# Fitting a minibinder to a bacterial PPC domain

An exposed phenylalanine, ringed by acidic side chains and lysines, marks this site on the target, a bacterial PPC domain-containing protein. All structures and binding effects here are computed rather than measured, and may be mistaken.

Target sequence: MQYTQANIGRIFAVKFDAKEDIIFGLKDLIKKENVRSGVIQLIGALTNTDAVIGPKKKEYPPNPEWWNFNDAKEIIGLGIFAWEGDEPKIHLHAGFGNKKETKLGCIRTKAEVYLTVEGIVQELIDTNITRKLDERYNASLLSFD

Starting 63-residue minibinder: SNVYEDIYNSLGPEQQARYLSYLASKFPKVAAELAKDPKYKNATDEQLGKVVYQMLKEGKIKQ

The predicted pose of the binder on its target:
Amino acid sequence: MQYTQANIGRIFAVKFDAKEDIIFGLKDLIKKENVRSGVIQLIGALTNTDAVIGPKKKEYPPNPEWWNFNDAKEIIGLGIFAWEGDEPKIHLHAGFGNKKETKLGCIRTKAEVYLTVEGIVQELIDTNITRKLDERYNASLLSFD
Amino acid sequence: SNVYEDIYNSLGPEQQARYLSYLASKFPKVAAELAKDPKYKNATDEQLGKVVYQMLKEGKIKQ
Repeated sequence: MQYTQANIGRIFAVKFDAKEDIIFGLKDLIKKENVRSGVIQLIGALTNTDAVIGPKKKEYPPNPEWWNFNDAKEIIGLGIFAWEGDEPKIHLHAGFGNKKETKLGCIRTKAEVYLTVEGIVQELIDTNITRKLDERYNASLLSFD
Repeated sequence: SNVYEDIYNSLGPEQQARYLSYLASKFPKVAAELAKDPKYKNATDEQLGKVVYQMLKEGKIKQ
């Protein structure tokens, strides 16, 4: 286990309107407010979403199992972000559920708001948290260097 | 530098098109006013979003 200490910085209450994309909206906020690392907590509903629901096999680097939906699903999301160089890197998982199915996955490229999504972005300050590409896994992992 | 331009330039072509459509959704009042102009009759969300993007780059939209 590796760890580092941080303090709580600013807290942003966020509200996404219908048809907005949550990944683009979070990137806009993170970049505009220059939030260097933090936690994202979201509730609401999504439609027209792509997610990774785990690897196809237990192997390194993982080969992602892509999944999408175009109906409406409730979500509970938890994310951790930091910057890799000049680029914000968001690692956001969500549960997605309705009467049809429930899945857990990583939101990657597209996540459209159905009705509303709301949440909290909590800044972490006085710390050295970044993301760095780890070529062993082909993933941008947390770094405390 | 302009946040929207920085994000747009960091994306590949497919994601750039989605970002423009997203900007129309982020600034729906601006997009709706643009859509009233006959010049933008039948404009897609991406086409409206491209105009919104240009206006953001020029500082014509208060945030």

That phenylalanine, target F24, shares a helix with target G25, K27, D28, K31 and K32, just after a loop carrying target K19, E20 and D21. The binder meets this surface with its first two helices. Below, residues belong to the binder unless marked as the target's, and each variant is made from the incumbent, the best design so far.

## Variant 1

Q: S25, in helix 2, rests against target K19 and E20. Is S25H predicted to be affinity-enhancing, affinity-reducing or affinity-neutral?

A: Affinity-enhancing in the prediction, so S25H is carried forward. H25 touches only target K19, while Y4 now meets target D28 and Q63 hydrogen-bonds to target K32. The benefit may come from a shift in how the whole binder sits.

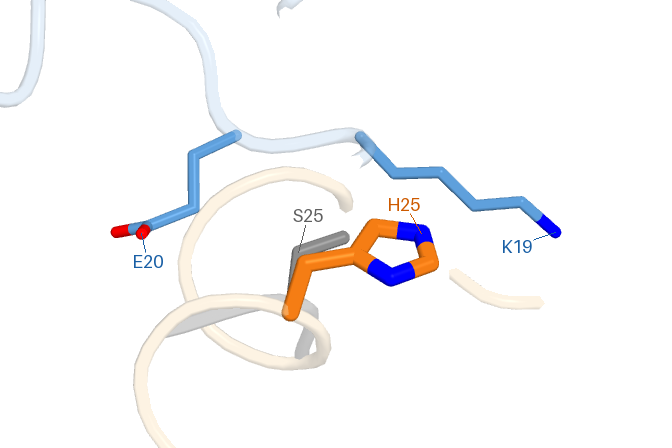
S25H beside target K19 and E20, with the old side chain gray, the new one orange and target residues blue. Dashes in these pictures mark polar contacts in a single prediction; the discussion ignores those that don't recur across predictions.

## Variant 2

Q: I7, in helix 1, lies against target K27, D28 and K31. Does I7F raise predicted binding?

A: It doesn't; predicted binding falls sharply, and the incumbent stays. No reliable complex emerges. A rigid aromatic ring is probably too bulky for the space against the target helix.

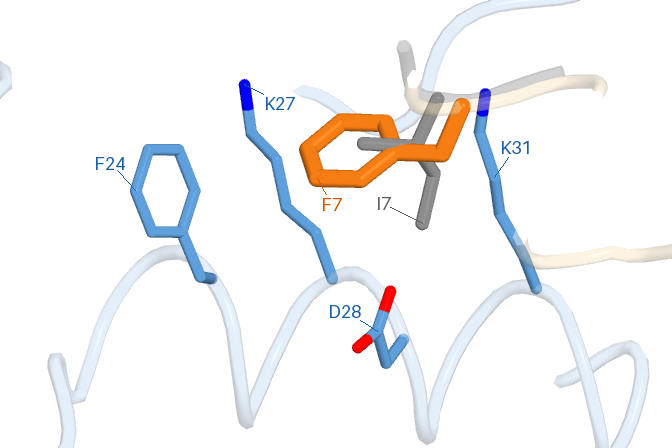
I7F beside target F24, K27, D28 and K31.

## Variant 3

Q: V3, in helix 1, touches target K31 and K32. Y22, in helix 2, covers target E20, D21, F24 and G25 and hydrogen-bonds to target D28. H25 meets target K19, and terminal Q63 bonds to target K32. Do V3W, Y22R, H25Y and Q63Y together affect predicted binding?

A: They seem to: modelled binding weakens greatly, and none is kept. The binder's placement is uncertain. Losing the broad Y22 contact is one plausible cause.

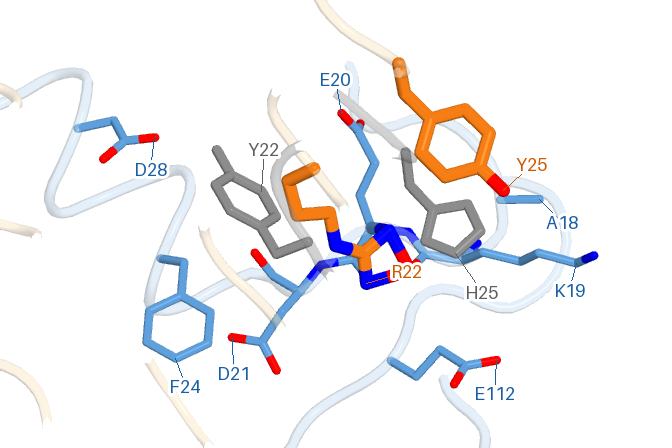
Y22R and H25Y near target K19, E20, D21, F24 and D28.

## Variant 4

Q: Y22 spans the target's loop and helix, from its E20 to its D28. How would you categorise the predicted effect of Y22A alone?

A: It is predicted to be strongly affinity-reducing, and is dropped. No dependable binding arrangement is found. Alanine's methyl group presumably cannot fill the space the ring occupies beside target F24.

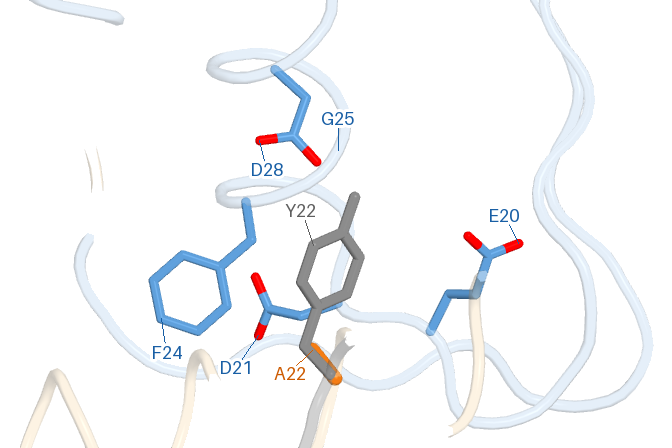
Y22A, laid onto the incumbent's pose, with target E20, D21, F24, G25 and D28.

## Variant 5

Q: In helix 1, Y4 leans on target D28 and D6 grazes target K31. Do Y4F and D6E raise predicted binding?

A: They don't; predicted binding is about flat, and the incumbent stays. F4 keeps the contact with target D28, and the longer E6 forms a salt bridge with target K31, but Q63 loses its bond to target K32. Gain and loss may cancel, or an exposed salt bridge may add little.

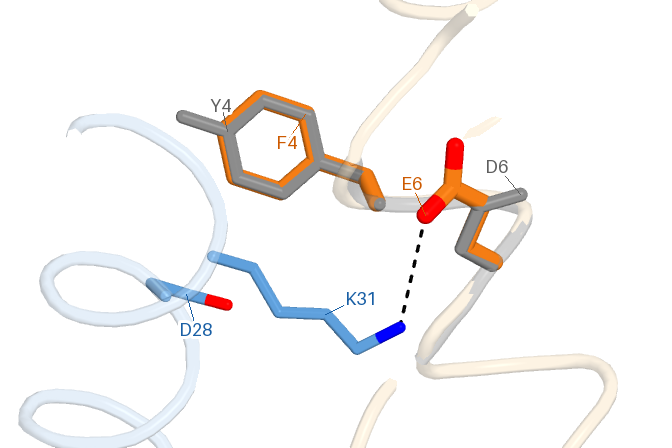
Y4F and D6E beside target D28 and K31.

## Variant 6

Q: Y4 touches target D28, and L11, in the loop after helix 1, touches target F24. Do Y4D and L11Y affect predicted binding?

A: They seem to: computed binding is much weaker, so both are discarded. The complex is poorly defined. D4 might repel target D28, or Y11 might crowd target F24.

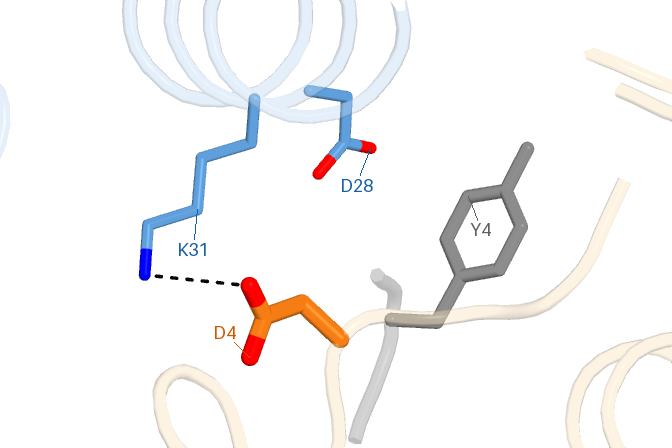
Y4D beside target D28 and K31.

## Variant 7

Q: In helix 2, R18 forms a salt bridge with target D21 and lies along target F24 and K110, while K26 pairs with target D28. Are R18M and K26V expected to enhance affinity, reduce it or leave it alone?

A: They greatly reduce expected affinity and are not kept. The binder finds no convincing position, plausibly because both changes remove positive charges facing target aspartates.

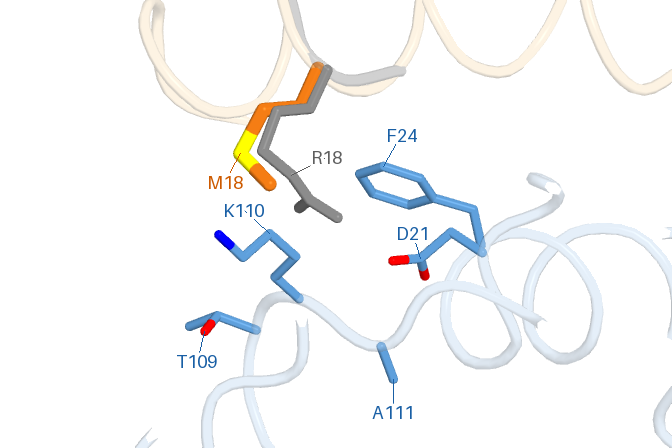
R18M, laid onto the incumbent's pose, with target D21, F24 and K110.

## Variant 8

Q: V3 touches target K31 and K32, while Y22 lies across target E20, D21, F24 and G25 and bonds to target D28. Do V3H and Y22H raise predicted binding?

A: They do: predicted binding improves, and both join the incumbent. H3 adds a contact with target D28. H22 still touches target E20 and F24, keeps the hydrogen bond to target D28 and adds one to the backbone of target D21.

Nearby, H25 now meets target E20 and K26 settles against target D28, though Y4 and Q63 lose their contacts. Compact polar rings may suit this charged surface, but neither change can be credited alone.

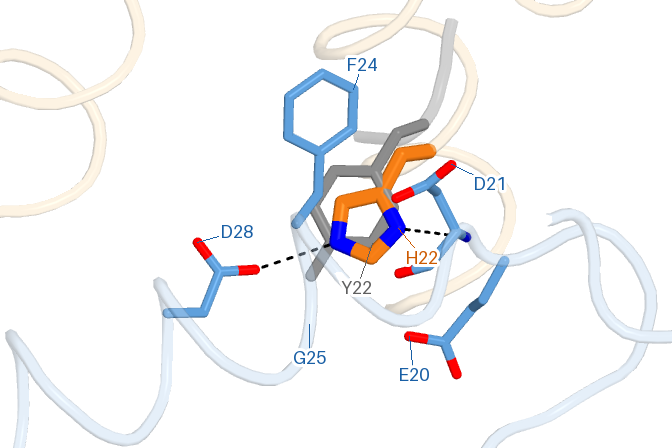
Y22H beside target E20, D21, F24, G25 and D28.

## Variant 9

Q: D6 brushes target K31, and L11 touches target F24. K26 meets target E20 and pairs with target D28, while P28, in helix 3, skims target D17. Do D6T, L11I, K26F and P28Y affect predicted binding?

A: They seem to: predicted binding drops steeply, and the incumbent stands. No trustworthy interface is modelled. Removing the charge at position 26 is a reasonable suspect, though any of the changes could contribute.

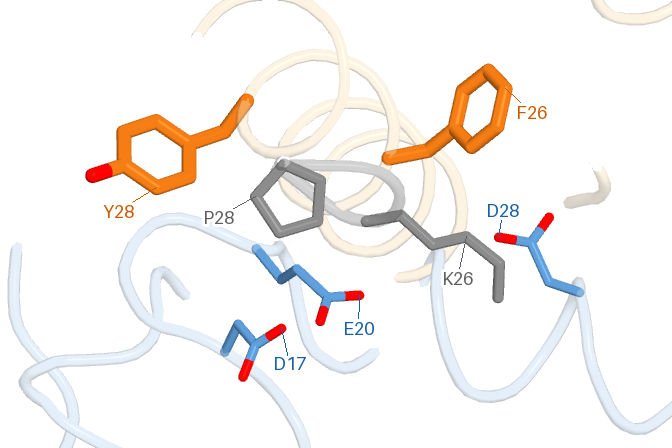
K26F and P28Y, laid onto the incumbent's pose, with target D17, E20 and D28.

## Variant 10

Q: Y4 and Q63 only graze target D28 and K32, respectively. I7 touches target K27, D28 and K31, and K26 engages target E20 and D28. How would you categorise the predicted effect of Y4W, I7L, K26R and Q63S together?

A: Affinity-enhancing, as computed, and all four are carried forward. The broad W4 ring reaches target D28, L7 rests against target K27 and K31, and S63 makes a backbone hydrogen bond with target K32. R26 touches target E20.

Target D28 loses both its salt bridge to position 26 and its hydrogen bond to H22. Better fit elsewhere may outweigh these losses, but the individual contributions are unresolved.

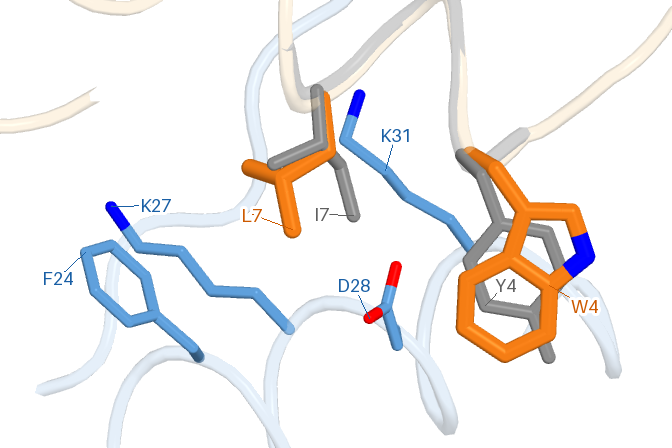
I7L and Y4W beside target F24, K27, D28 and K31.

## Variant 11

Q: R18 pairs with target D21 and touches target F24 and K110. H22 sits against target E20 and F24 and bonds to the backbone of target D21. Do R18Q and H22Y raise predicted binding?

A: They don't; predicted binding is far lower, and both are dropped. Q18 retains only target F24. Y22 bonds to target D28 instead of the loop backbone, and R26 leaves target E20. A looser hold on the acidic loop is a likely explanation.

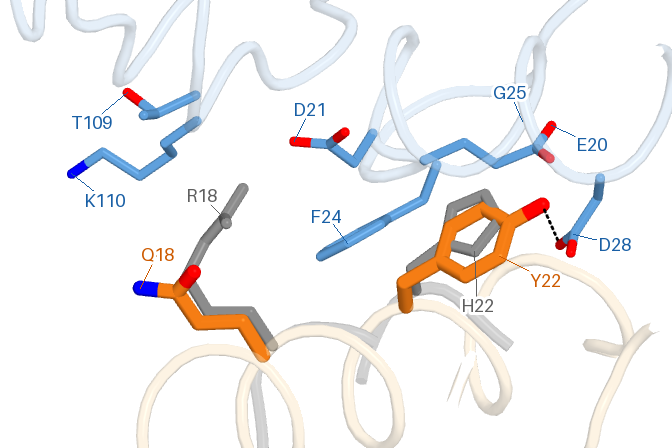
H22Y and R18Q near target E20, D21, F24, D28 and K110.

## Variant 12

Q: H3 touches target D28, K31 and K32, and R18 pairs with target D21. H25 meets target K19 and E20, and S63 bonds to target K32. Do H3A, R18Y, H25R and S63Q affect predicted binding?

A: They seem to: modelled binding weakens severely, leaving the incumbent in place. The binder cannot be placed reliably. Earlier incumbents carry Q63, so suspicion falls more on the shortened side chain at 3, the lost charge at 18 or the added charge at 25.

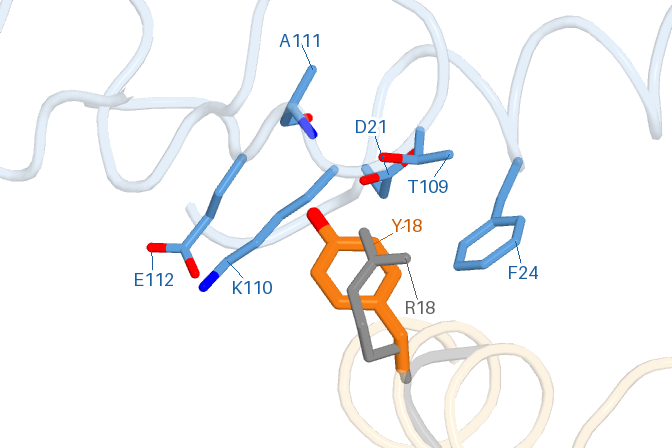
R18Y, laid onto the incumbent's pose, with target D21, F24 and K110.

## Variant 13

Q: H3 and S63 meet the target helix around its K32, R18 bridges to target D21, and H25 adjoins target K19 and E20. Are H3Y, R18K, H25N and S63A together predicted to be affinity-enhancing, affinity-reducing or affinity-neutral?

A: Strongly affinity-reducing in the prediction, so none is kept. There are no dependable contacts to explain why. Lysine preserves the charge at 18, so that charge alone is evidently insufficient in this combination.

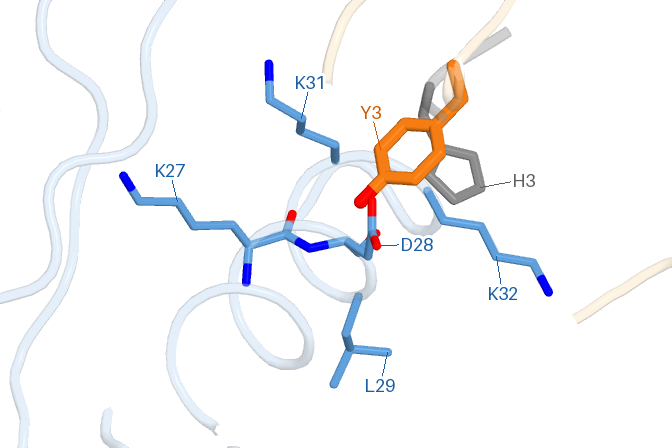
H3Y, laid onto the incumbent's pose, with target D28, K31 and K32.

## Variant 14

Q: Q15, in helix 2, lightly brushes target F24 and T109, and H22 bonds to the backbone of target D21. Do Q15R and H22Y raise predicted binding?

A: They don't; computed binding falls a long way, and the incumbent stays. R15 remains peripheral. Y22 again trades the backbone bond for one to target D28, and R26 again loses target E20. The repetition points toward H22Y without isolating it: tyrosine serves in the early designs but may fit poorly with its present neighbours.

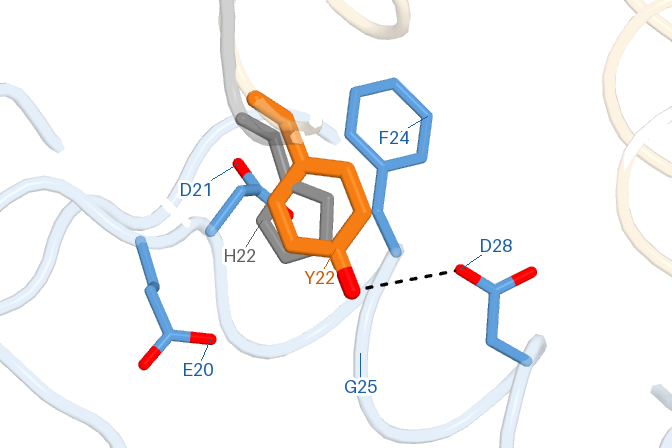
H22Y beside target E20, D21, F24, G25 and D28.

## Variant 15

Q: H3 rests on target D28, K31 and K32, and H25 on target K19 and E20. Do H3V and H25R affect predicted binding?

A: They seem to: predicted binding becomes much weaker, and neither is retained. No clear bound arrangement appears. Earlier incumbents tolerate V3, so repulsion between R25 and target K19 is plausible, although losing H3 may matter too.

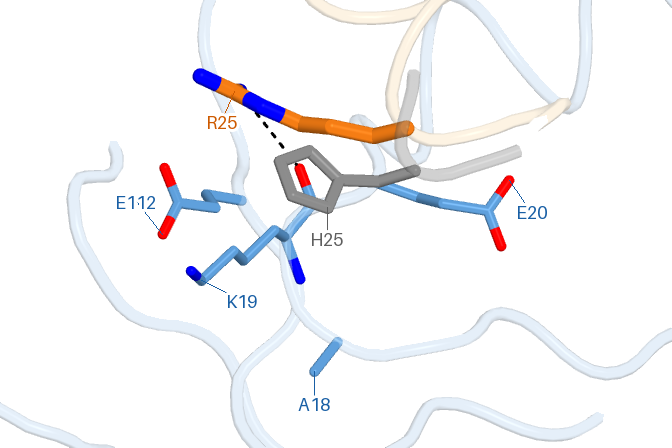
H25R beside target A18, K19, E20 and E112.

## Variant 16

Q: R26 lies against target E20. How would you categorise the predicted effect of R26A?

A: It is modelled as strongly affinity-reducing, so R26 stays. The complex becomes uncertain. Since incumbents carry either lysine or arginine here, a long, positive side chain probably complements the acidic surface even without a salt bridge.

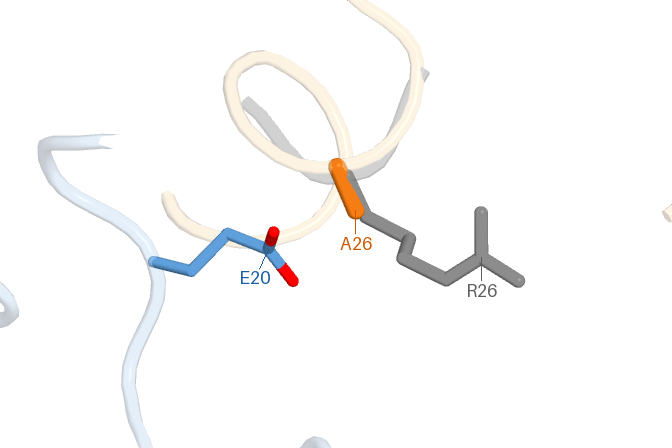
R26A, laid onto the incumbent's pose, with target E20.

## Variant 17

Q: L23, in helix 2, scarcely reaches target D28. Does L23R raise predicted binding?

A: It doesn't; it lowers predicted binding greatly and is discarded. R23 gains a salt bridge with target D28, but H22 no longer nestles against target D21 and R26 loses target E20. Accommodating arginine may displace helix 2 from the target loop, costing more than the new pair provides.

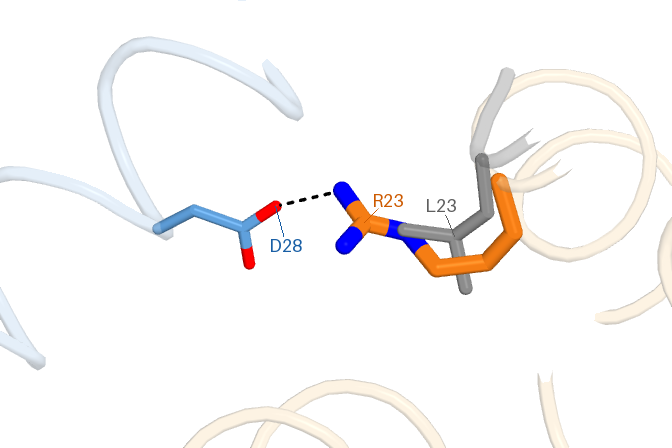
L23R beside target D28.

## Variant 18

Q: R18 engages target D21, F24 and K110, and H25 touches target K19 and E20. Do R18Y and H25R affect predicted binding?

A: They seem to: expected binding weakens drastically, and the incumbent remains. No credible pose results. This pair, also present in variant 12, is therefore damaging by itself, perhaps through the lost salt bridge, repulsion from target K19, or both.

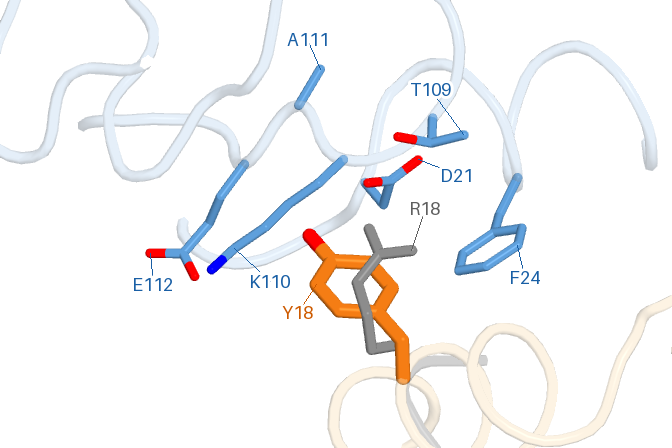
R18Y, laid onto the incumbent's pose, with target D21, F24 and K110.

## What this target wants

Variant 10 is the overall best, with a confidently modelled interface and far better predicted binding than the start. It carries V3H, Y4W, I7L, Y22H, S25H, K26R and Q63S.

Final sequence: SNHWEDLYNSLGPEQQARYLSHLAHRFPKVAAELAKDPKYKNATDEQLGKVVYQMLKEGKIKS

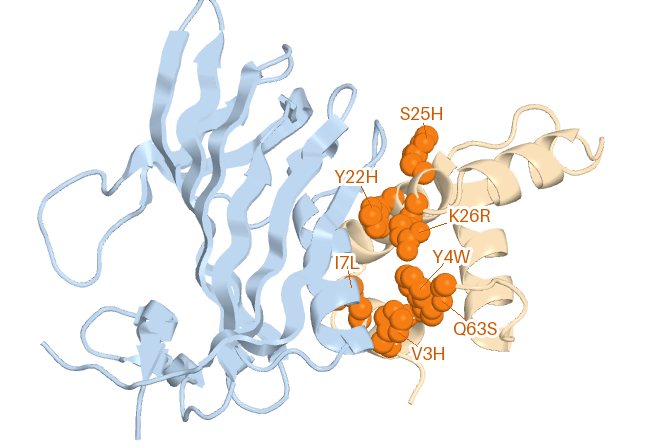
The final complex, with the target pale blue, the binder pale orange and side chains that differ from the start as orange spheres.

The predictions favor a binder that surrounds target F24 while holding the neighbouring acidic loop. L11, R18, Y19 and H22 enclose the ring, with R18 forming a salt bridge to target D21, H22 bonding to that residue's backbone and Y19 bonding to target D28. Beside target K19 and E20, they favor histidine at 25 and a long, positive side chain at 26.

Along the target helix, the favored combination has a polar ring at 3, an aromatic side chain at 4 and an aliphatic one at 7, with S63 reaching target K32.

Single changes argue most directly against phenylalanine at 7, alanine at 22 or 26, and arginine at 23. The predictions also disfavor replacing L11 or R18, placing arginine at 25, and restoring Y22 in the final design, although those warnings rest on combined changes.